# Fitting a minibinder to a RelE-like toxin

An arginine on a loop marks the binding site of this target, a putative RelE-like toxin protein from Acetobacter. It shares the site with other basic residues and a small hydrophobic patch.

Target sequence: MSLYSVDMLDAAKKELAALPKTENNQIIKRLIKLQHNPHIPALALSGNLAGCYEIKLRTAGIRAVYSVDDGKMTLLVIAIGKRERKQVYKTASDRFNE

Starting minibinder, 84 residues: MTAIEKMIALAREEIRTSDDPDDIRKAKRLIKLLRKLKKGELTGKEKEELIGLIMWMVIDFEGEVDEKELDEIFDELVEMIKSQ

Predicted complex (target, then binder):
């Protein structure tokens, strides 16, 4: 039996650390649940982020974007940020496609 | 309440509280598939879709529900889906 490990880009680590404590904890709790099965079609993104997924904290207006490497059994957090003006998705796309 | 009715209640709460049209669409789809589960009318593709939407609800839900209870609802629903 295997759980996916959680890894984060250095920039995403900084973004997580910058969140208020409540939202930080909420992201971590969701990542822990996703370790059991990170491939959830209802969370899937499309377009330039095809192959990535999102976690939504709707009340806080925060999004986290992650990808999954099945070969390494790793969930990789790419970007965390506010949903406003789709900034987090543009950031994630730049990071994921580089 | 049955596991189906409990999950429908969670999905209805999502519809009432969300301002994201995609989340509302997902919650409405979840309710539709839960009703088909109750009737035993799910296709194989719909079973897979339903499991994914239930997991999405478990991940996305921000209300106050005991995490153990939510896991029990999930497990019961997956068992029902597989038994059809």

All structures, and all verdicts on whether an edit helps, harms or preserves binding, are computed rather than measured.

That arginine, the target's Arg58, initially forms salt bridges with the binder's Glu14, Asp23 and Asp60. Every edit is made to the binder, and each variant is built on and compared with the best design so far, called the reference.

## Helix 3 and the binder's N-terminal region

The first variant changes glutamate 14 to alanine in helix 1 and tryptophan 56 to isoleucine in helix 3. Its predicted binding is worse than the reference's. Before the edits, Glu14 pairs with the target's Arg58, and Trp56 rests on the target's Ala42 and Leu43. Afterwards the binder cannot be placed reliably. Either edit could be responsible, and neither is kept.

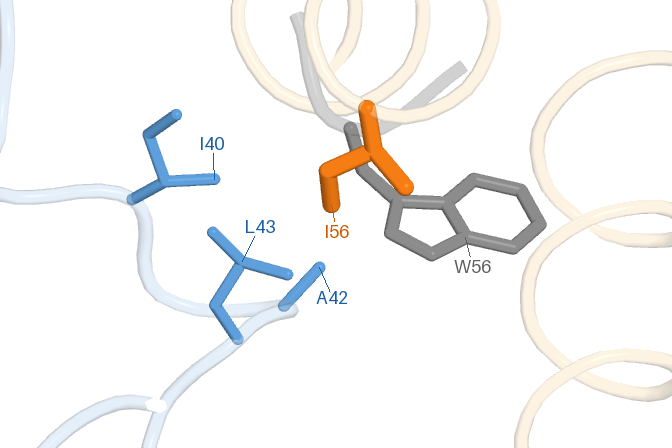
Tryptophan 56 to isoleucine, with the old side chain gray, the new one orange and the target's Ile40, Ala42 and Leu43 blue. Here and below, any dashes link polar atoms that lie close in one sampled model; the description keeps to bonds found in a majority of the models.

Following the loop edit aspartate 19 to serine, the binder is expected to bind about as tightly as the reference. Asp19 only grazes the target's Arg83, and serine finds no lasting partner, so this charge seems to contribute little here. Ties leave the reference unchanged.

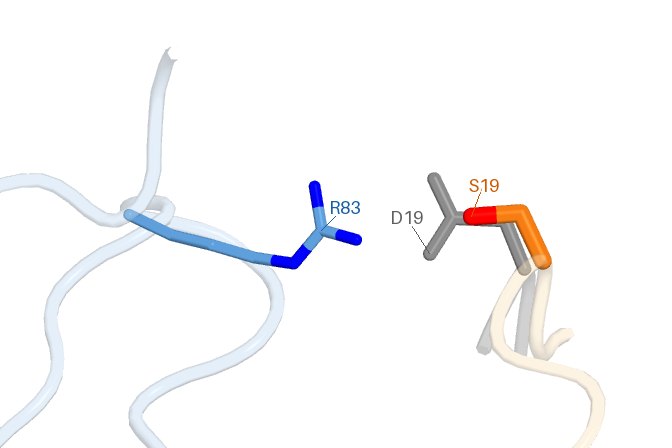
Aspartate 19 to serine, beside the target's Arg83.

With leucine 53 changed to isoleucine in helix 3, the modelled hold on the target is neither firmer nor looser. A faint touch on the target's Ala42 disappears. Elsewhere, binder Ile59 gains packing against target Leu43, and binder Asp60 hydrogen-bonds to the backbone of target Lys56, with no evident net benefit. Leucine stays.

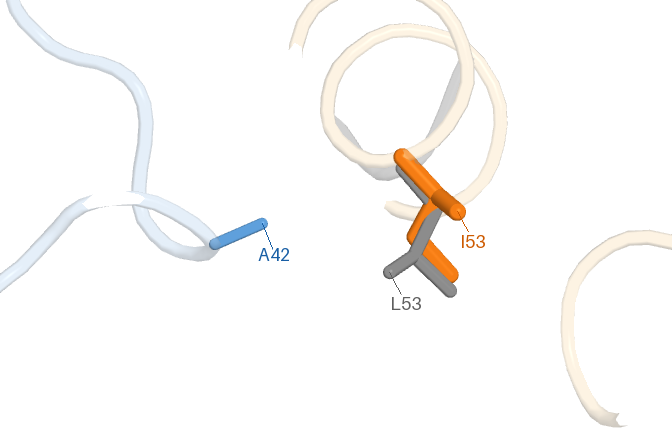
Leucine 53 to isoleucine, beside the target's Ala42.

The predicted affinity after changing methionine 55 to alanine, also in helix 3, trails that of the reference. Met55 lies against the target's Ile40, whereas the variant has no dependable bound arrangement. Alanine's methyl group is probably too short to cover that hydrophobic side chain, and the edit is dropped.

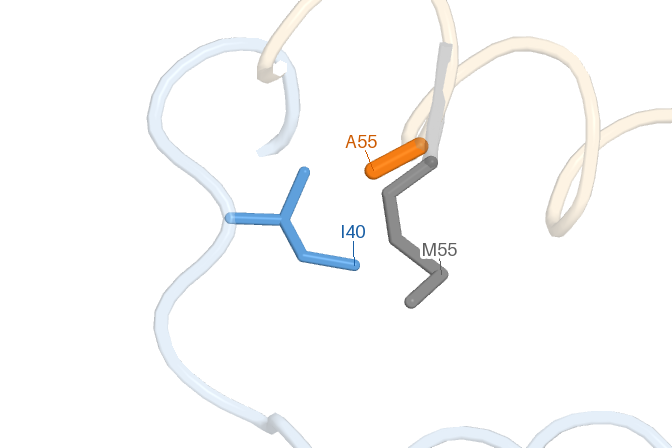
Methionine 55 to alanine, with the target's Ile40.

Changing serine 18 to tyrosine, in the loop after helix 1, gives a binder predicted to be weaker. Ser18 just brushes the target's Arg58, and with tyrosine the binder's placement becomes uncertain. The ring may crowd the arginine's surroundings or disturb the loop. Serine is retained.

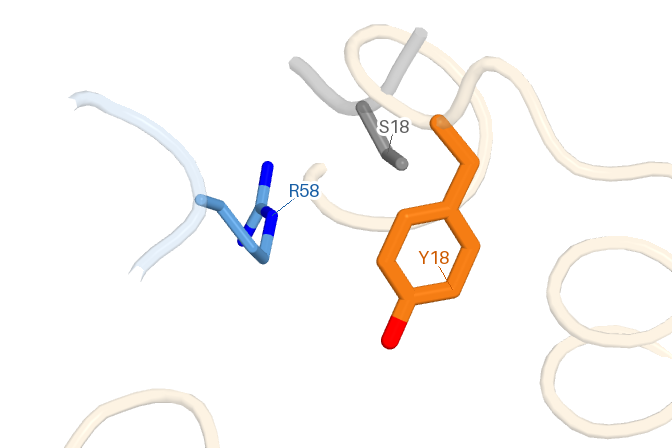
Serine 18 to tyrosine, near the target's Arg58.

With tryptophan 56 changed to methionine and, in helix 4, glutamate 67 to aspartate, the binder is predicted to outbind the reference. Met56 covers the target's Ala42 and Leu43, as tryptophan does. Glu67 packs and pairs with the target's Lys33, while the shorter Asp67 pairs with its Lys29 instead.

Other contacts shift too. Target Lys56 trades a salt bridge with binder Asp20 for one with Glu14, and no longer sits near the like charge of binder Lys26, which stops packing against target Ala42. Binder Thr17 gains a hydrogen bond to target Arg58, and Asp20 settles against target Arg83. Flexible methionine may let the binder seat better, but the two edits cannot be credited separately. Both enter the new reference.

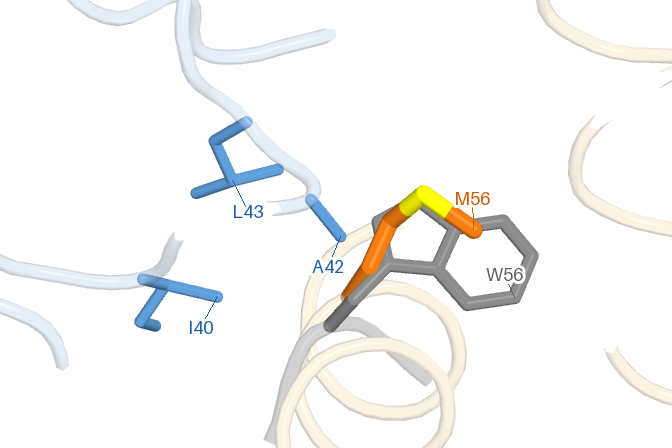
Tryptophan 56 to methionine, with the target's Ile40, Ala42 and Leu43.

## Around the end of helix 3

The next variant changes valine 58 to isoleucine in the binder's helix 3. Its computed binding is about equivalent to the reference's. Valine now only skims the target's Lys33, and isoleucine makes no consistent contact, so the extra carbon seems to find nothing useful to cover. Valine stays.

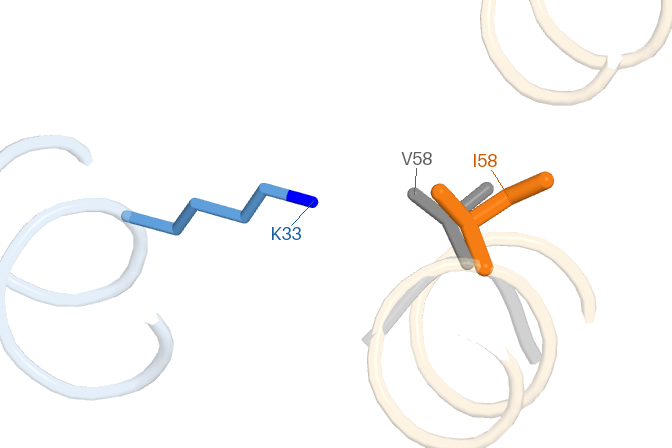
Valine 58 to isoleucine, near the target's Lys33.

Following the edit aspartate 60 to glutamate, in the same helix, the binder is expected to bind less tightly. Both acids lie against the target's Lys56 and Arg58 and form a salt bridge with Lys56. Only with aspartate, however, does the backbone here hydrogen-bond to the target's Arg30. The longer side chain may displace the backbone as it positions its charge. Aspartate remains.

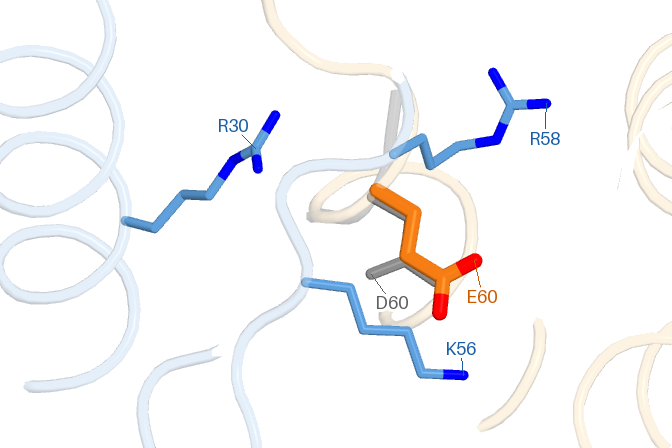
Aspartate 60 to glutamate, among the target's Arg30, Lys56 and Arg58.

Judged against the reference, the methionine 55 to tryptophan variant has a predicted hold that is about as firm. Methionine here touches the target's Asn37 and Ile40, while tryptophan touches its Lys33 and Ile40. Together with the alanine result, this suggests that reaching Ile40 matters more than exact shape. The reference keeps methionine.

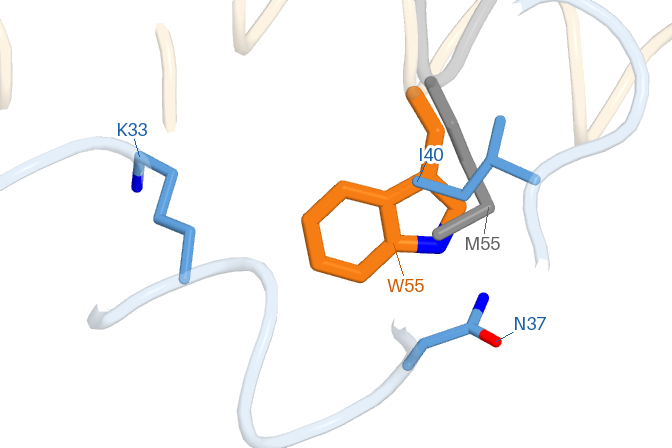
Methionine 55 to tryptophan, with the target's Lys33, Asn37 and Ile40.

## The target's Lys56, Arg58 and Arg63

The computed affinity with glutamate 64 changed to lysine, in the loop after helix 3, falls far below the reference's. Glu64 lies along the target's Arg58 and forms a salt bridge with it. The lysine variant yields no trustworthy complex, plausibly because attraction becomes repulsion, and is discarded.

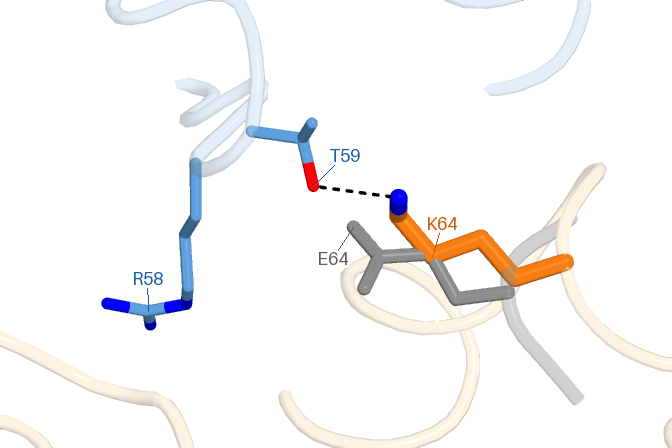
Glutamate 64 to lysine, beside the target's Arg58 and Thr59.

Changing aspartate 60 to tyrosine makes a much weaker binder in the predictions. The ring still touches the target's Lys56 and Arg58 and even reaches its Leu43, but the salt bridge to Lys56 and the backbone hydrogen bond to target Arg30 both vanish. Extra packing apparently cannot replace these polar contacts, so aspartate stays.

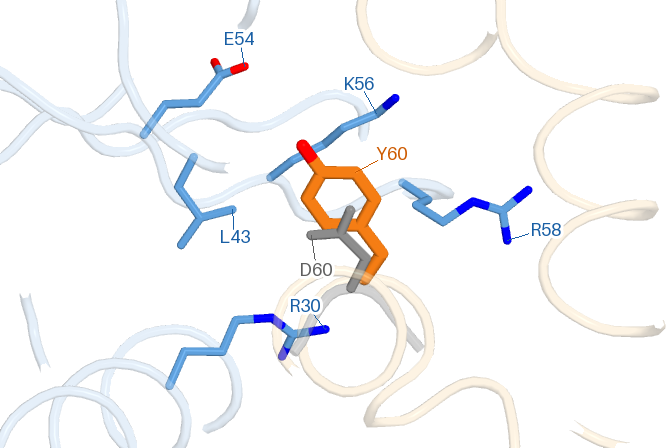
Aspartate 60 to tyrosine, with the target's Arg30, Leu43, Glu54, Lys56 and Arg58.

With glutamate 14 changed to alanine and, in helix 2, aspartate 23 to valine, the binder is predicted to underperform the reference by a wide margin. In the reference, Glu14 pairs with the target's Lys56 and Arg58, and Asp23 with its Lys56 and Arg63, despite lying near its acidic Glu54. The variant cannot be placed with confidence. Losing these bridges probably outweighs any relief from repulsion, though each edit's share is unknown. Neither is kept.

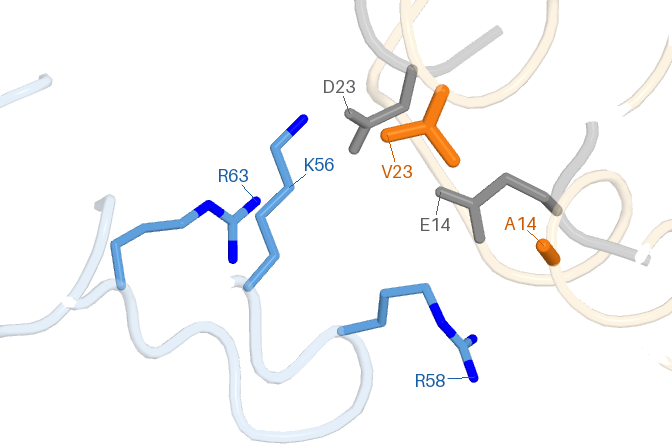
Aspartate 23 to valine and glutamate 14 to alanine, with the target's Lys56, Arg58 and Arg63.

## The target helix bearing Arg30

Another variant changes isoleucine 59 to leucine in helix 3. Its predicted binding is far better than the reference's. Both residues hydrogen-bond through their backbone to the target's Arg30 and nestle against Arg30 and Leu34, but leucine also reaches the target's Lys33. Moving the side chain's branch one carbon outward may improve the fit against the lysine's hydrocarbon stem. This variant becomes the reference.

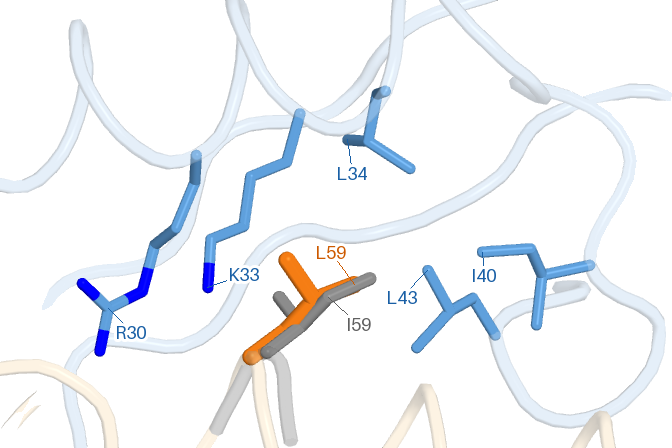
Isoleucine 59 to leucine, with the target's Arg30, Lys33, Leu34, Ile40 and Leu43.

Following the edit glutamate 62 to proline, just beyond helix 3, the binder is expected to bind far less tightly. Glu62 forms salt bridges with the target's Lys29, Arg30 and Lys33, and its backbone hydrogen-bonds to Arg30. With proline, no reliable binding mode emerges. It removes the charge and may also distort the loop. The edit is dropped.

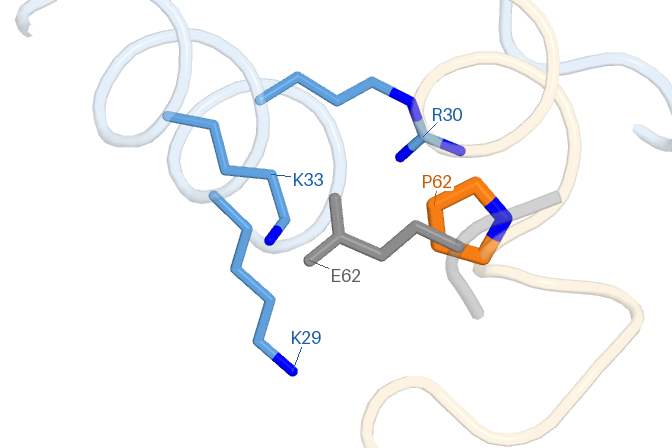
Glutamate 62 to proline, facing the target's Lys29, Arg30 and Lys33.

With glutamate 62 changed to alanine and glutamate 64 to arginine, the modelled hold is much looser. Ala62 scarcely reaches the target's Arg30. Arg64 puts positive charge beside the target's Arg58, giving up the salt bridge there and hydrogen bonds to target Thr59. Binder Asp23 gains a bridge to Arg58, but binder Glu14, Thr17 and Asp20 lose polar contacts. Neither edit is isolated, though the result fits the earlier losses at both positions. The glutamates stay.

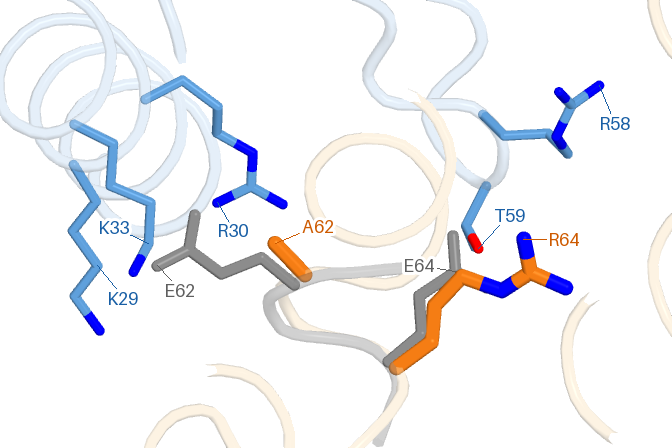
Glutamate 62 to alanine and glutamate 64 to arginine, with the target's Lys29, Arg30, Lys33, Arg58 and Thr59.

## The target's patch from Ile40 to Leu43

The predicted affinity conferred by changing glycine 52 to serine, in helix 3, exceeds that of the reference. Glycine hardly meets the target's Ile40 and Ala42. Serine fits against the target's Pro41 and hydrogen-bonds to the backbone of Ala42. These gains seem to outweigh a lost salt bridge between binder Asp71 and target Lys33, and the edit is carried forward.

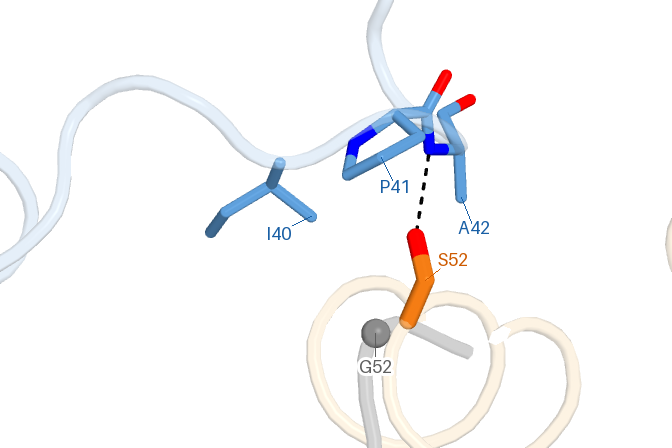
Glycine 52 to serine, beside the target's Ile40, Pro41 and Ala42.

Changing methionine 56 to threonine gives a binder predicted to be far weaker. Both residues touch the target's Ala42 and Leu43, so the local contacts do not explain the drop. Binder Asp60 does lose its backbone hydrogen bond to target Arg30, hinting that short, β-branched threonine alters how helix 3 sits. Methionine is retained.

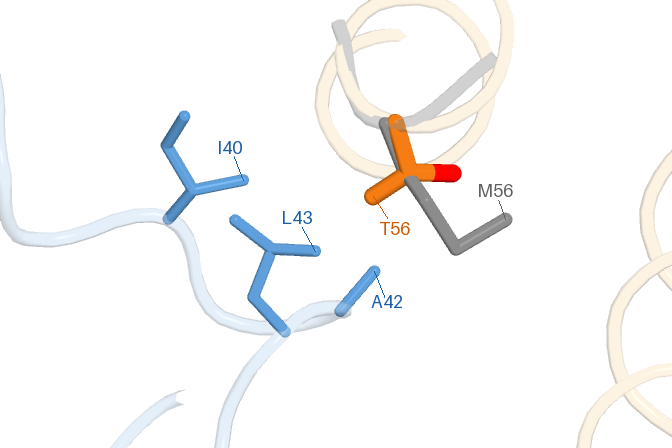
Methionine 56 to threonine, with the target's Ile40, Ala42 and Leu43.

## The whole interface

The best design carries glycine 52 to serine, tryptophan 56 to methionine, isoleucine 59 to leucine and glutamate 67 to aspartate. It is predicted to bind far better than the start, with a confidently modelled interface.

Final sequence: MTAIEKMIALAREEIRTSDDPDDIRKAKRLIKLLRKLKKGELTGKEKEELISLIMMMVLDFEGEVDDKELDEIFDELVEMIKSQ

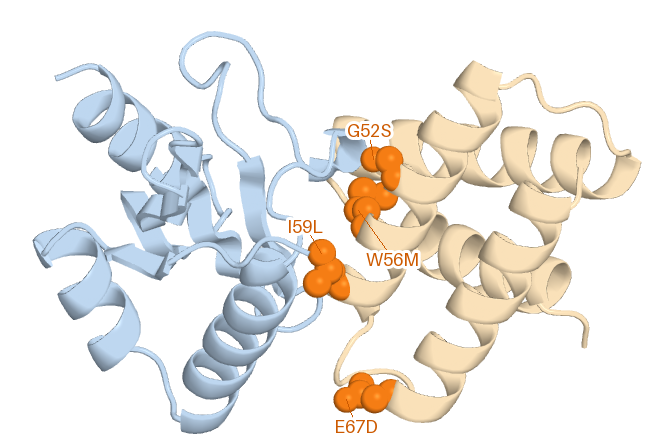
The final complex, with the target pale blue, the binder pale orange and side chains that differ from the start as orange spheres.

The predictions favor a binder that surrounds a hydrophobic helix face with acids. Binder Glu14, Asp23, Asp60 and Glu64 engage the target's cluster of Lys56, Arg58 and Arg63, while Glu62 pairs with its Arg30 and Lys33. Along helix 3, they favor leucine at 59 against target Lys33 and Leu34, methionine at 56 over target Ala42 and Leu43, a large hydrophobic residue at 55 reaching target Ile40, and serine at 52 bonding to the target's backbone.

Binder positions 19, 53 and 58 tolerate the modest edits tried. The predictions disfavor removing the central acids, positive charge at 64, glutamate or tyrosine at 60, proline at 62, tyrosine at 18, alanine at 55 and threonine at 56.